Q: The target is a maleylpyruvate isomerase N-terminal domain-containing protein from Micrococcales.

Target sequence: MTEHASQLCRQAQARLMHRVVQLTDKDIRSPSLLPDWTVGHVLTHLARNADAHSRRLSGALHGRDVPKYESGQEQRRNEIQEGSTRSAREIIADLNVSMSHLEEIFTQCTSSRVA

Starting antibody Fv, numbered sequentially along its heavy (H:) and light (L:) chains: VH: QVQLQQSDAELVKPGASVKISCKASGYTYTKDESHWAKQKPEQGLEWIGYILDDFYLIKYNEKFKGKATLTADKSSSTAYMQLNSLTSEDSAVYFCKRAHLDHWGQGTTLTVSS VL: DIQMTQSPASLSVSVGETVTITCRASENIVGLLAWYQQKQGKSPQLLVYAAKNDNDGVPSRFSGSGSGTQYSLKINSLQSEDFGSYYCQHNLGGRWTFGGGTRLEIK

The two are predicted to dock like this:
């Protein structure tokens, strides 16, 4: 079950990154389907969502109290806005890194439950 | 403006341990992986592993499990790699890199000699 | 683990020639491949990220291409400062694997 989820996450990461690696600086400045957001905003948002899931899952996996995962919504909005102005290289790296953290934590969940 | 500064070259005896540091300055992203690589003279690059303390993630190349121990101090933006039970096969240049940066640390030369 | 097979291991060429270096991955790495140049005694320097994109400040004579499992770095009209070693590296899923390297030498 957890191993199946880890495989699905890895497959989803690969599919997303296949499309994302082709994006140029011009592409990431382009309007998205969301009002007032560029493609850069959307990709940065996805990276920050992956970080949020990683923090929650990591806390659960290690049986730890992690009371301060993220700051409030204002800081999240600022992070997305600041992140949206980065180059394609930086956004691609950010998304790859954020998604790989989540995949690795799922893998650790699989290893912990084998017994 | 972002700099990755590694600790100075080391000359050590077989069987000893050494701890190499990599300090980031001018860089404020704290959720970044700190990677390490080894390069022996006249040879290619080998990935050792990475650490991301925020998520309690440490990943090693299987070849380096037991040889390398990765730690980090988030308050000083410094990553560390300890190498244990040194032999001449550990003589190499060791590089650090943050995953989000496009450049590497300057390298730390380790010489293990009797 | 993903294996990277880089070729050739060395090349002896003259200034002005065009060279191509290749990397084959043991499985699809979806374009998450970088090319580095390394001068003797120096750290690696990023040339190309995401298979096809020149890093800031990299001369246009360097170009990357490829997808899936096959990737190439082409250097057009080689300059004297281009001699050194070249490495490919994949970084899909946070795990890194380097190609064996290509030493580019003056003929």
């Amino acid at each position: 079950m957890t191993e199946h989820a880890s495989q699905l996450c890895r497959q989803a990461q690969a599919r997303l990154m296949h499309r994302v690696v082709q994006l140029t600086d011009k592409d990431i400045r382009s309007p998205s389907l969301l009002p007032d957001w560029t493609v850069g905003h959307v990709l940065t948002h996805l990276a920050r969502n992956a970080d949020a899931h990683s923090r929650r899952l990591s806390g659960a996996l290690h049986g730890r109290d992690v009371p301060k995962y993220e700051s409030g919504q204002e800081q999240r909005r600022n992070e997305i806005q600041e992140g949206s102005t980065r180059s394609a290289r930086e956004i691609i790296a950010d998304l790859n890194v954020s998604m790989s953290h989540l995949e690795e934590i799922f893998t650790q969940c699989t290893s912990s439950r084998v017994a | 403006q972002v700099q990755l500064q590694q600790s100075d070259a080391e000359l050590v005896k077989p069987g000893a341990s050494v701890k190499i540091s990599c300090k980031a300055s001018g860089y404020t992203y704290t959720k970044d992986e700190s990677h390490w690589a080894k390069q022996k003279p006249e040879q290619g690059l080998e990935w050792i592993g990475y650490i991301l303390d925020d998520f309690y993630l440490i990943k090693y190349n299987e070849k380096f499990k037991g040889k390398a121990t990765l730690t980090a101090d988030k308050s000083s933006s410094t990553a560390y790699m300890q190498l244990n039970s040194l032999t001449s096969e550990d003589s190499a240049v060791y590089f650090c890199k943050r995953a989000h940066l496009d450049h590497w640390g300057q390298g730390t030369t380790l010489t293990v000699s009797s | 683990d993903i294996q990277m097979t880089q070729s050739p291991a060395s090349l002896s060429v003259s200034v002005g020639e065009t060279v191509t270096i290749t990397c084959r991955a043991s499985e699809n790495i979806v374009g998450l491949l970088a090319w580095y140049q390394q001068k003797q005694g120096k750290s690696p320097q990023l040339l190309v990220y995401a298979a096809k994109n020149d890093n800031d400040g990299v001369p246009s004579r360097f170009s990357g291409s490829g997808s899936g499992t096959q990737y190439s770095l082409k250097i057009n009209s080689l300059q004297s400062e281009d001699f050194g070693s070249y490495y490919c590296q994949h970084n899909l899923g946070g795990r890194w694997t380097f190609g064996g390297g290509t030493r580019l030498e003056i003929k």

A: All structures and outcomes here are computed predictions, not measurements.

Q: What does L:G93Q in CDR-L3 do?

A: It ranks about level with the parent. L:Gly93 only grazes the target's Gln13, Asn96, Ser100 and Glu103. Glutamine reaches Arg10, without evident benefit, so the parent stays.

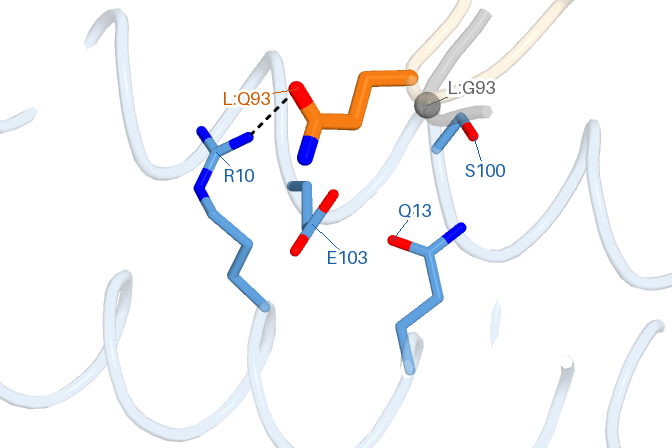
L:G93Q with target Arg10, Gln13, Ser100 and Glu103, the old side chain in gray, the new in orange and target residues in blue. Here and below, any dashes link polar atoms that lie close in one sampled model; some don't hold up in repeat predictions, and the text doesn't count them.

Q: And H:K31N in CDR-H1?

A: The rank hardly moves, and the change is dropped. H:Lys31 sits near the target's positive Arg55. Asparagine removes that like-charge pairing but only brushes the surface, perhaps offering little in return.

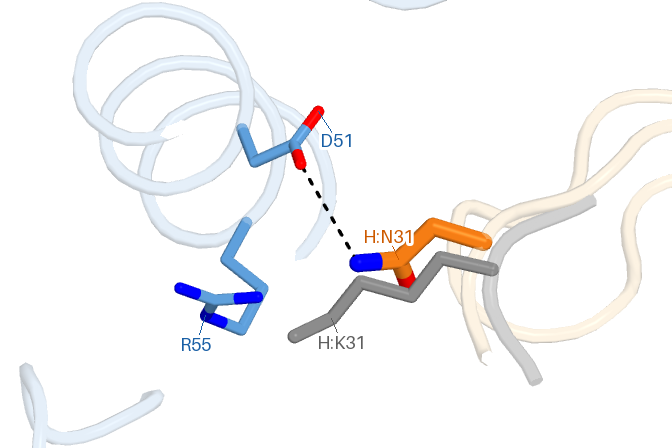
H:K31N with target Asp51 and Arg55.

Q: What about H:E33D in the same loop?

A: This design ranks better and becomes the parent. H:Glu33 packs against the target's Val97 and His101 and hydrogen-bonds to Ser100 and His101. Aspartate keeps only the His101 contacts, while the backbones of L:Gly93 and L:Gly94 now bond to Ser100. The shorter acid may let CDR-L3 settle against that helix.

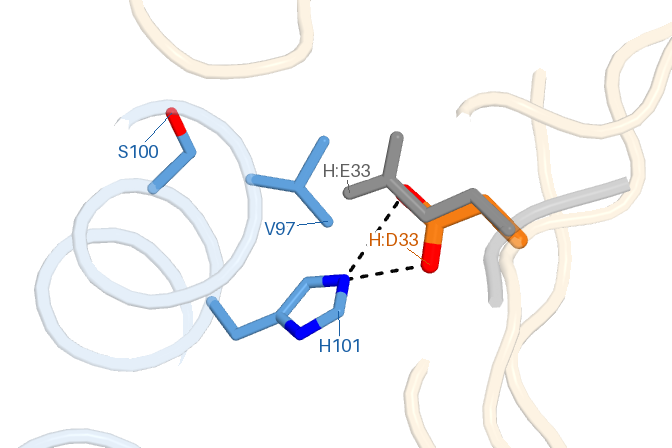
H:E33D with target Val97, Ser100 and His101.

Q: How does H:Y56D in CDR-H2 fare with L:V30I in CDR-L1?

A: They make no real difference, and neither is kept. H:Asp56 still lies against the target's His62 and replaces tyrosine's packing on Arg64 and hydrogen bond to it with a salt bridge. L:Ile30 contacts Ala14 and Met17 where valine met His18. L:Gly93 loses its Ser100 bond, so gains and losses may cancel.

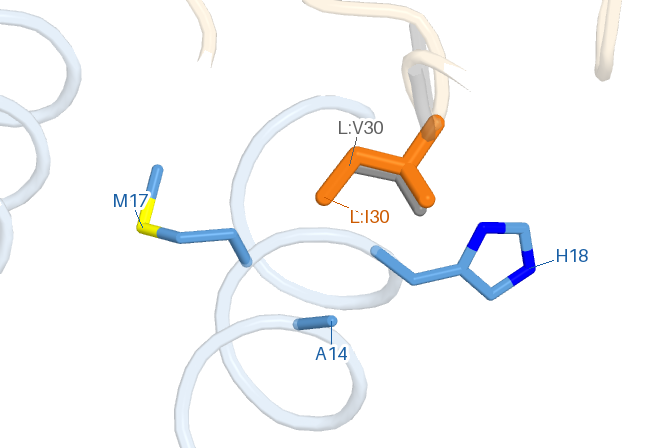
L:V30I with target Ala14, Met17 and His18.

Q: Suppose H:Y50N and H:F55H in CDR-H2 join H:H100L in CDR-H3 and L:L92Q in CDR-L3?

A: The design ranks far worse, with no reliable binding pose predicted, and is discarded. In the parent, H:Phe55 rests on the target's Asp51, Ser54, Arg55, His101 and Ile105, and H:His100 on Asp94 and Val97. H:Tyr50 and L:Leu92 make only glancing contact. Disturbing those well-packed rings could be responsible, but no change is isolated.

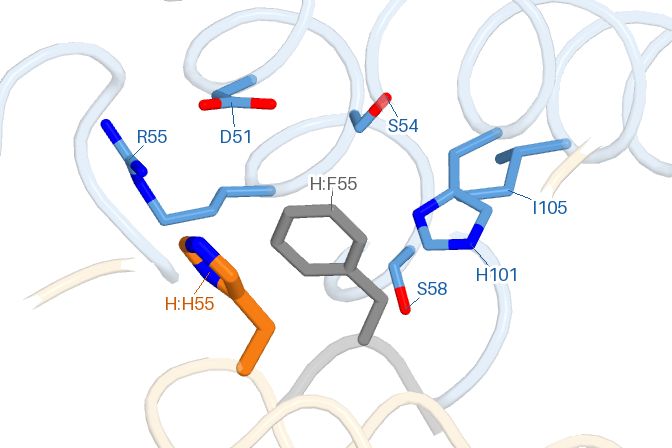
H:F55H with target Asp51, Ser54, Arg55, Ser58, His101 and Ile105.

Q: What happens with L:G93E?

A: It ranks far worse, so glycine stays. The backbone bond to the target's Ser100 survives, while H:Tyr50 replaces H:Phe55 against His101. These shifts hardly explain so large a drop. Since neutral glutamine is tolerated in the starting design, repulsion from the target's nearby Glu103 is plausible.

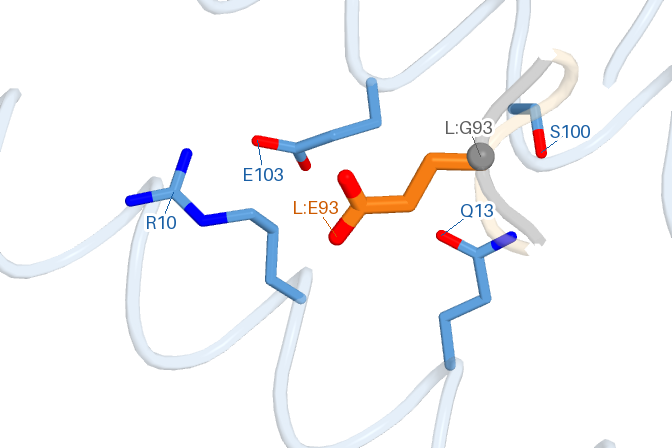
L:G93E with target Arg10, Gln13, Ser100 and Glu103.

Q: And H:L57K in CDR-H2?

A: Far worse is the verdict, and the parent stands. H:Leu57 packs across the target's His101, Glu104 and Ile105, whereas lysine retains only His101. The pose shifts, and H:Asp33 loses its hold on His101. Despite the neighboring acid, this spot seems to need a nonpolar side chain.

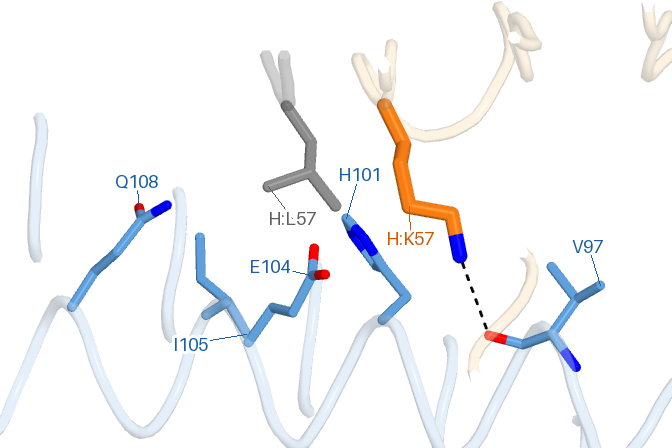
H:L57K with target Val97, His101, Glu104, Ile105 and Gln108.

Q: What of H:L52T with H:L57N, both in CDR-H2?

A: This pair ranks far worse and is set aside. H:Thr52 meets the target's His101 as leucine does, but the small, polar H:Asn57 only skims the patch that H:Leu57 covers. H:Phe55 also leaves Asp51, and H:Tyr56 leaves His62. Position 57 is the likelier cause, though the changes come together.

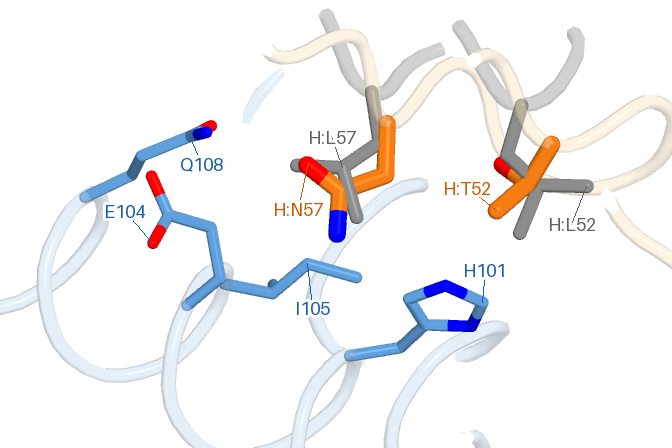
H:L57N and H:L52T with target His101, Glu104, Ile105 and Gln108.

Q: How about H:Y29E in CDR-H1, L:G31Y in CDR-L1, and L:N91G and L:G94L in CDR-L3?

A: The result ranks far worse, yields no dependable pose and is not kept. In the parent, H:Tyr29 has no stable contact and L:Gly31 grazes the target's Val21, while the backbones of L:Asn91 and L:Gly94 bond to Asn96 and Ser100. Adding and removing glycines may reshape CDR-L3, but the cause is unresolved.

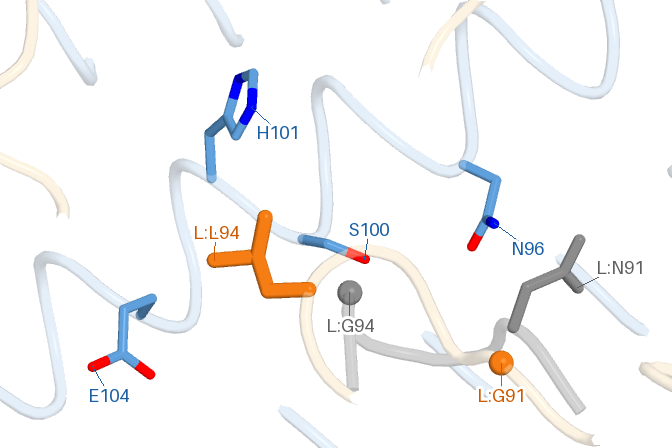
L:G94L and L:N91G with target Asn96, Ser100, His101 and Glu104.

Q: Does L:N55S in CDR-L2 matter?

A: The ranking is essentially unchanged, so asparagine stays. It only brushes the target's Arg89, and serine makes no lasting contact, so little seems at stake.

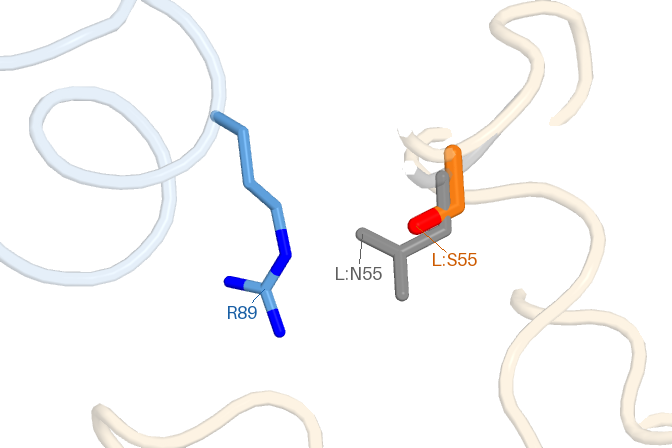
L:N55S with target Arg89.

Q: What about H:D54Y in CDR-H2 with L:G93R?

A: Together they rank better, and both carry forward. H:Asp54 has no stable contact, but tyrosine reaches the target's Arg55 and Glu70, hydrogen-bonding to the latter. L:Arg93 packs against Arg10 in place of glycine's Ser100 bond, and its charge may suit nearby Glu103. H:Lys31 gains a salt bridge to Asp51, and H:His100 a backbone bond to Arg89. Neither change can be credited alone.

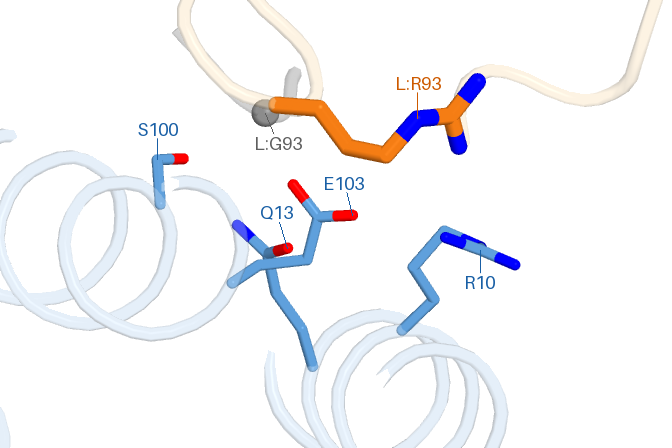
L:G93R with target Arg10, Gln13, Ser100 and Glu103.

Q: And H:L52N and H:Y56D, combined with L:K52S and L:N53K in CDR-L2?

A: The combination ranks better, making it the new parent. H:Asn52 and L:Ser52 largely give up packing on the target's His101 and Gln22, respectively, and H:Asp56 trades packing on His62 and Arg64 for an Arg64 salt bridge. L:Lys53 keeps asparagine's bond to the Val21 backbone, adds the Leu23 backbone and lies against Gln22. Elsewhere, H:Tyr50 meets His101 and the H:Ile58 backbone bonds to Gln108, though the Asp51 salt bridge and H:His100's Arg89 bond disappear. The gain belongs to the set.

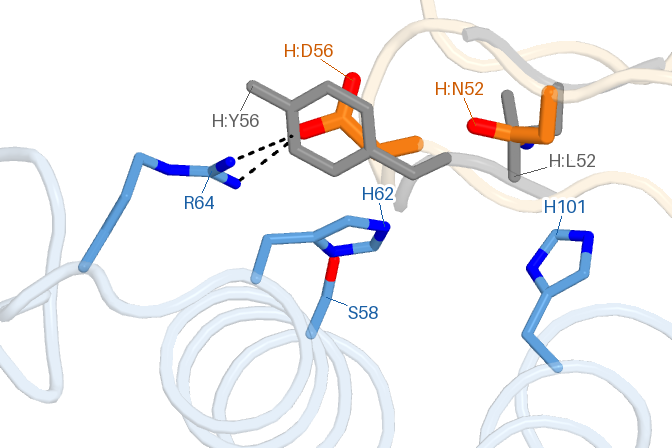
H:Y56D and H:L52N with target Ser58, His62, Arg64 and His101.

Q: What follows from H:F55L with the reversion L:K53N?

A: It roughly ties with the parent, which stays. H:Leu55 loses the target's Asp51 but preserves packing on Ser54, Arg55 and His101 and the backbone bond to Ser58. L:Asn53 loses lysine's contacts. Apparently neither the ring nor that lysine is essential here.

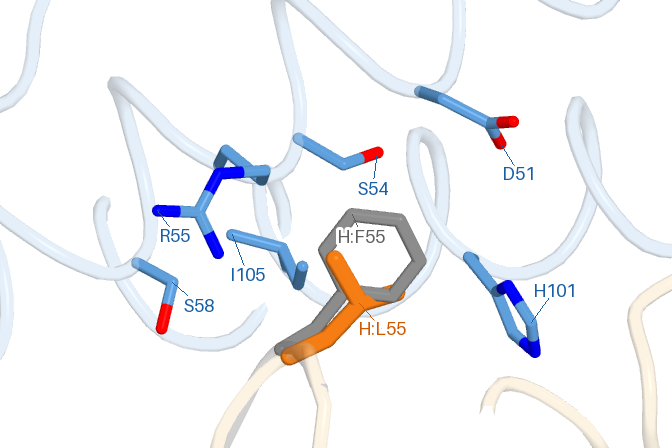
H:F55L with target Asp51, Ser54, Arg55, Ser58, His101 and Ile105.

Q: How does H:L57E fare?

A: It ranks worse, so leucine remains. Glutamate hydrogen-bonds to the target's His101, but leaves Ile105 and puts a negative charge beside Glu104. Polar contacts to Gln108 and Arg89 vanish elsewhere, while others form at Arg48, Asp51 and Asp94. Lost nonpolar packing again seems costly, perhaps compounded by repulsion.

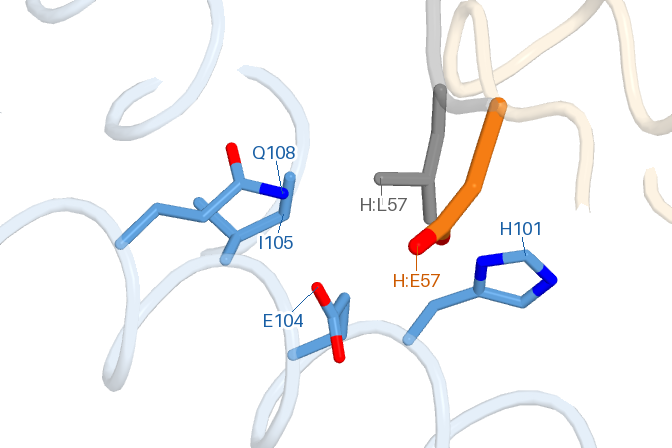
H:L57E with target His101, Glu104, Ile105 and Gln108.

Q: And H:I58T in CDR-H2?

A: Its rank is much the same, and it is not adopted. Both residues bond to the target's Gln108 through their backbone, which probably makes the side chain secondary. H:Asp56 gains contact with His62 to no clear effect.

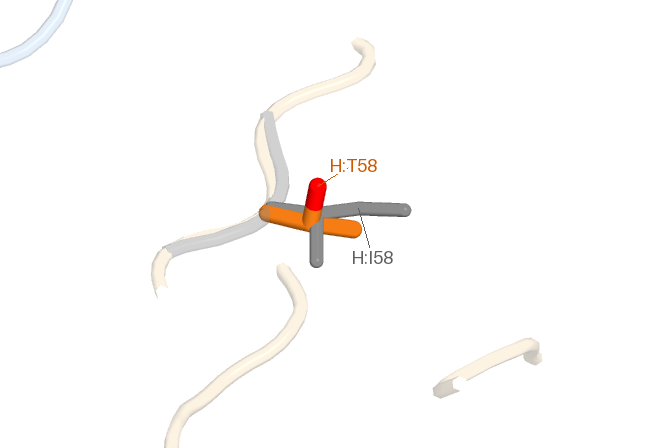
H:I58T, with no target residue close enough to be drawn.

Q: Which design is best overall?

A: The one carrying H:E33D, H:L52N, H:D54Y, H:Y56D, L:K52S, L:N53K and L:G93R. It ranks far better than the start, with a confidently predicted interface.

Its sequence: VH: QVQLQQSDAELVKPGASVKISCKASGYTYTKDDSHWAKQKPEQGLEWIGYINDYFDLIKYNEKFKGKATLTADKSSSTAYMQLNSLTSEDSAVYFCKRAHLDHWGQGTTLTVSS VL: DIQMTQSPASLSVSVGETVTITCRASENIVGLLAWYQQKQGKSPQLLVYAASKDNDGVPSRFSGSGSGTQYSLKINSLQSEDFGSYYCQHNLRGRWTFGGGTRLEIK

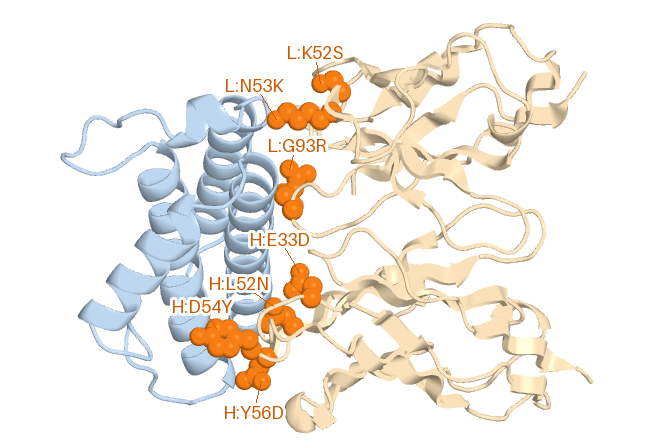
The final complex, with the target pale blue, the binder pale orange and side chains that differ from the start as orange spheres.

Q: What does this target want from a binder?

A: The predictions favor close packing around the target's His101: a short acid at H:33, phenylalanine or possibly leucine at H:55, and leucine at H:57 spanning Glu104 and Ile105.

Around that center, the best model places H:Tyr54 against Arg55 and Glu70, with salt bridges from H:Asp56 to Arg64, H:Lys59 to Glu104 and H:Asp102 to Arg89. Nonpolar L:Val30 and L:Leu32 cover the helix bearing Met17, and the CDR-L3 backbone bonds to Asn96 and Ser100, with L:Arg93 against Arg10 and Glu103. Most of these contributions are not tested individually.

The predictions disfavor charged or polar residues at H:57 and glutamate at L:93. They also suggest caution in changing H:Phe55 and H:His100 together, or in moving glycines within CDR-L3.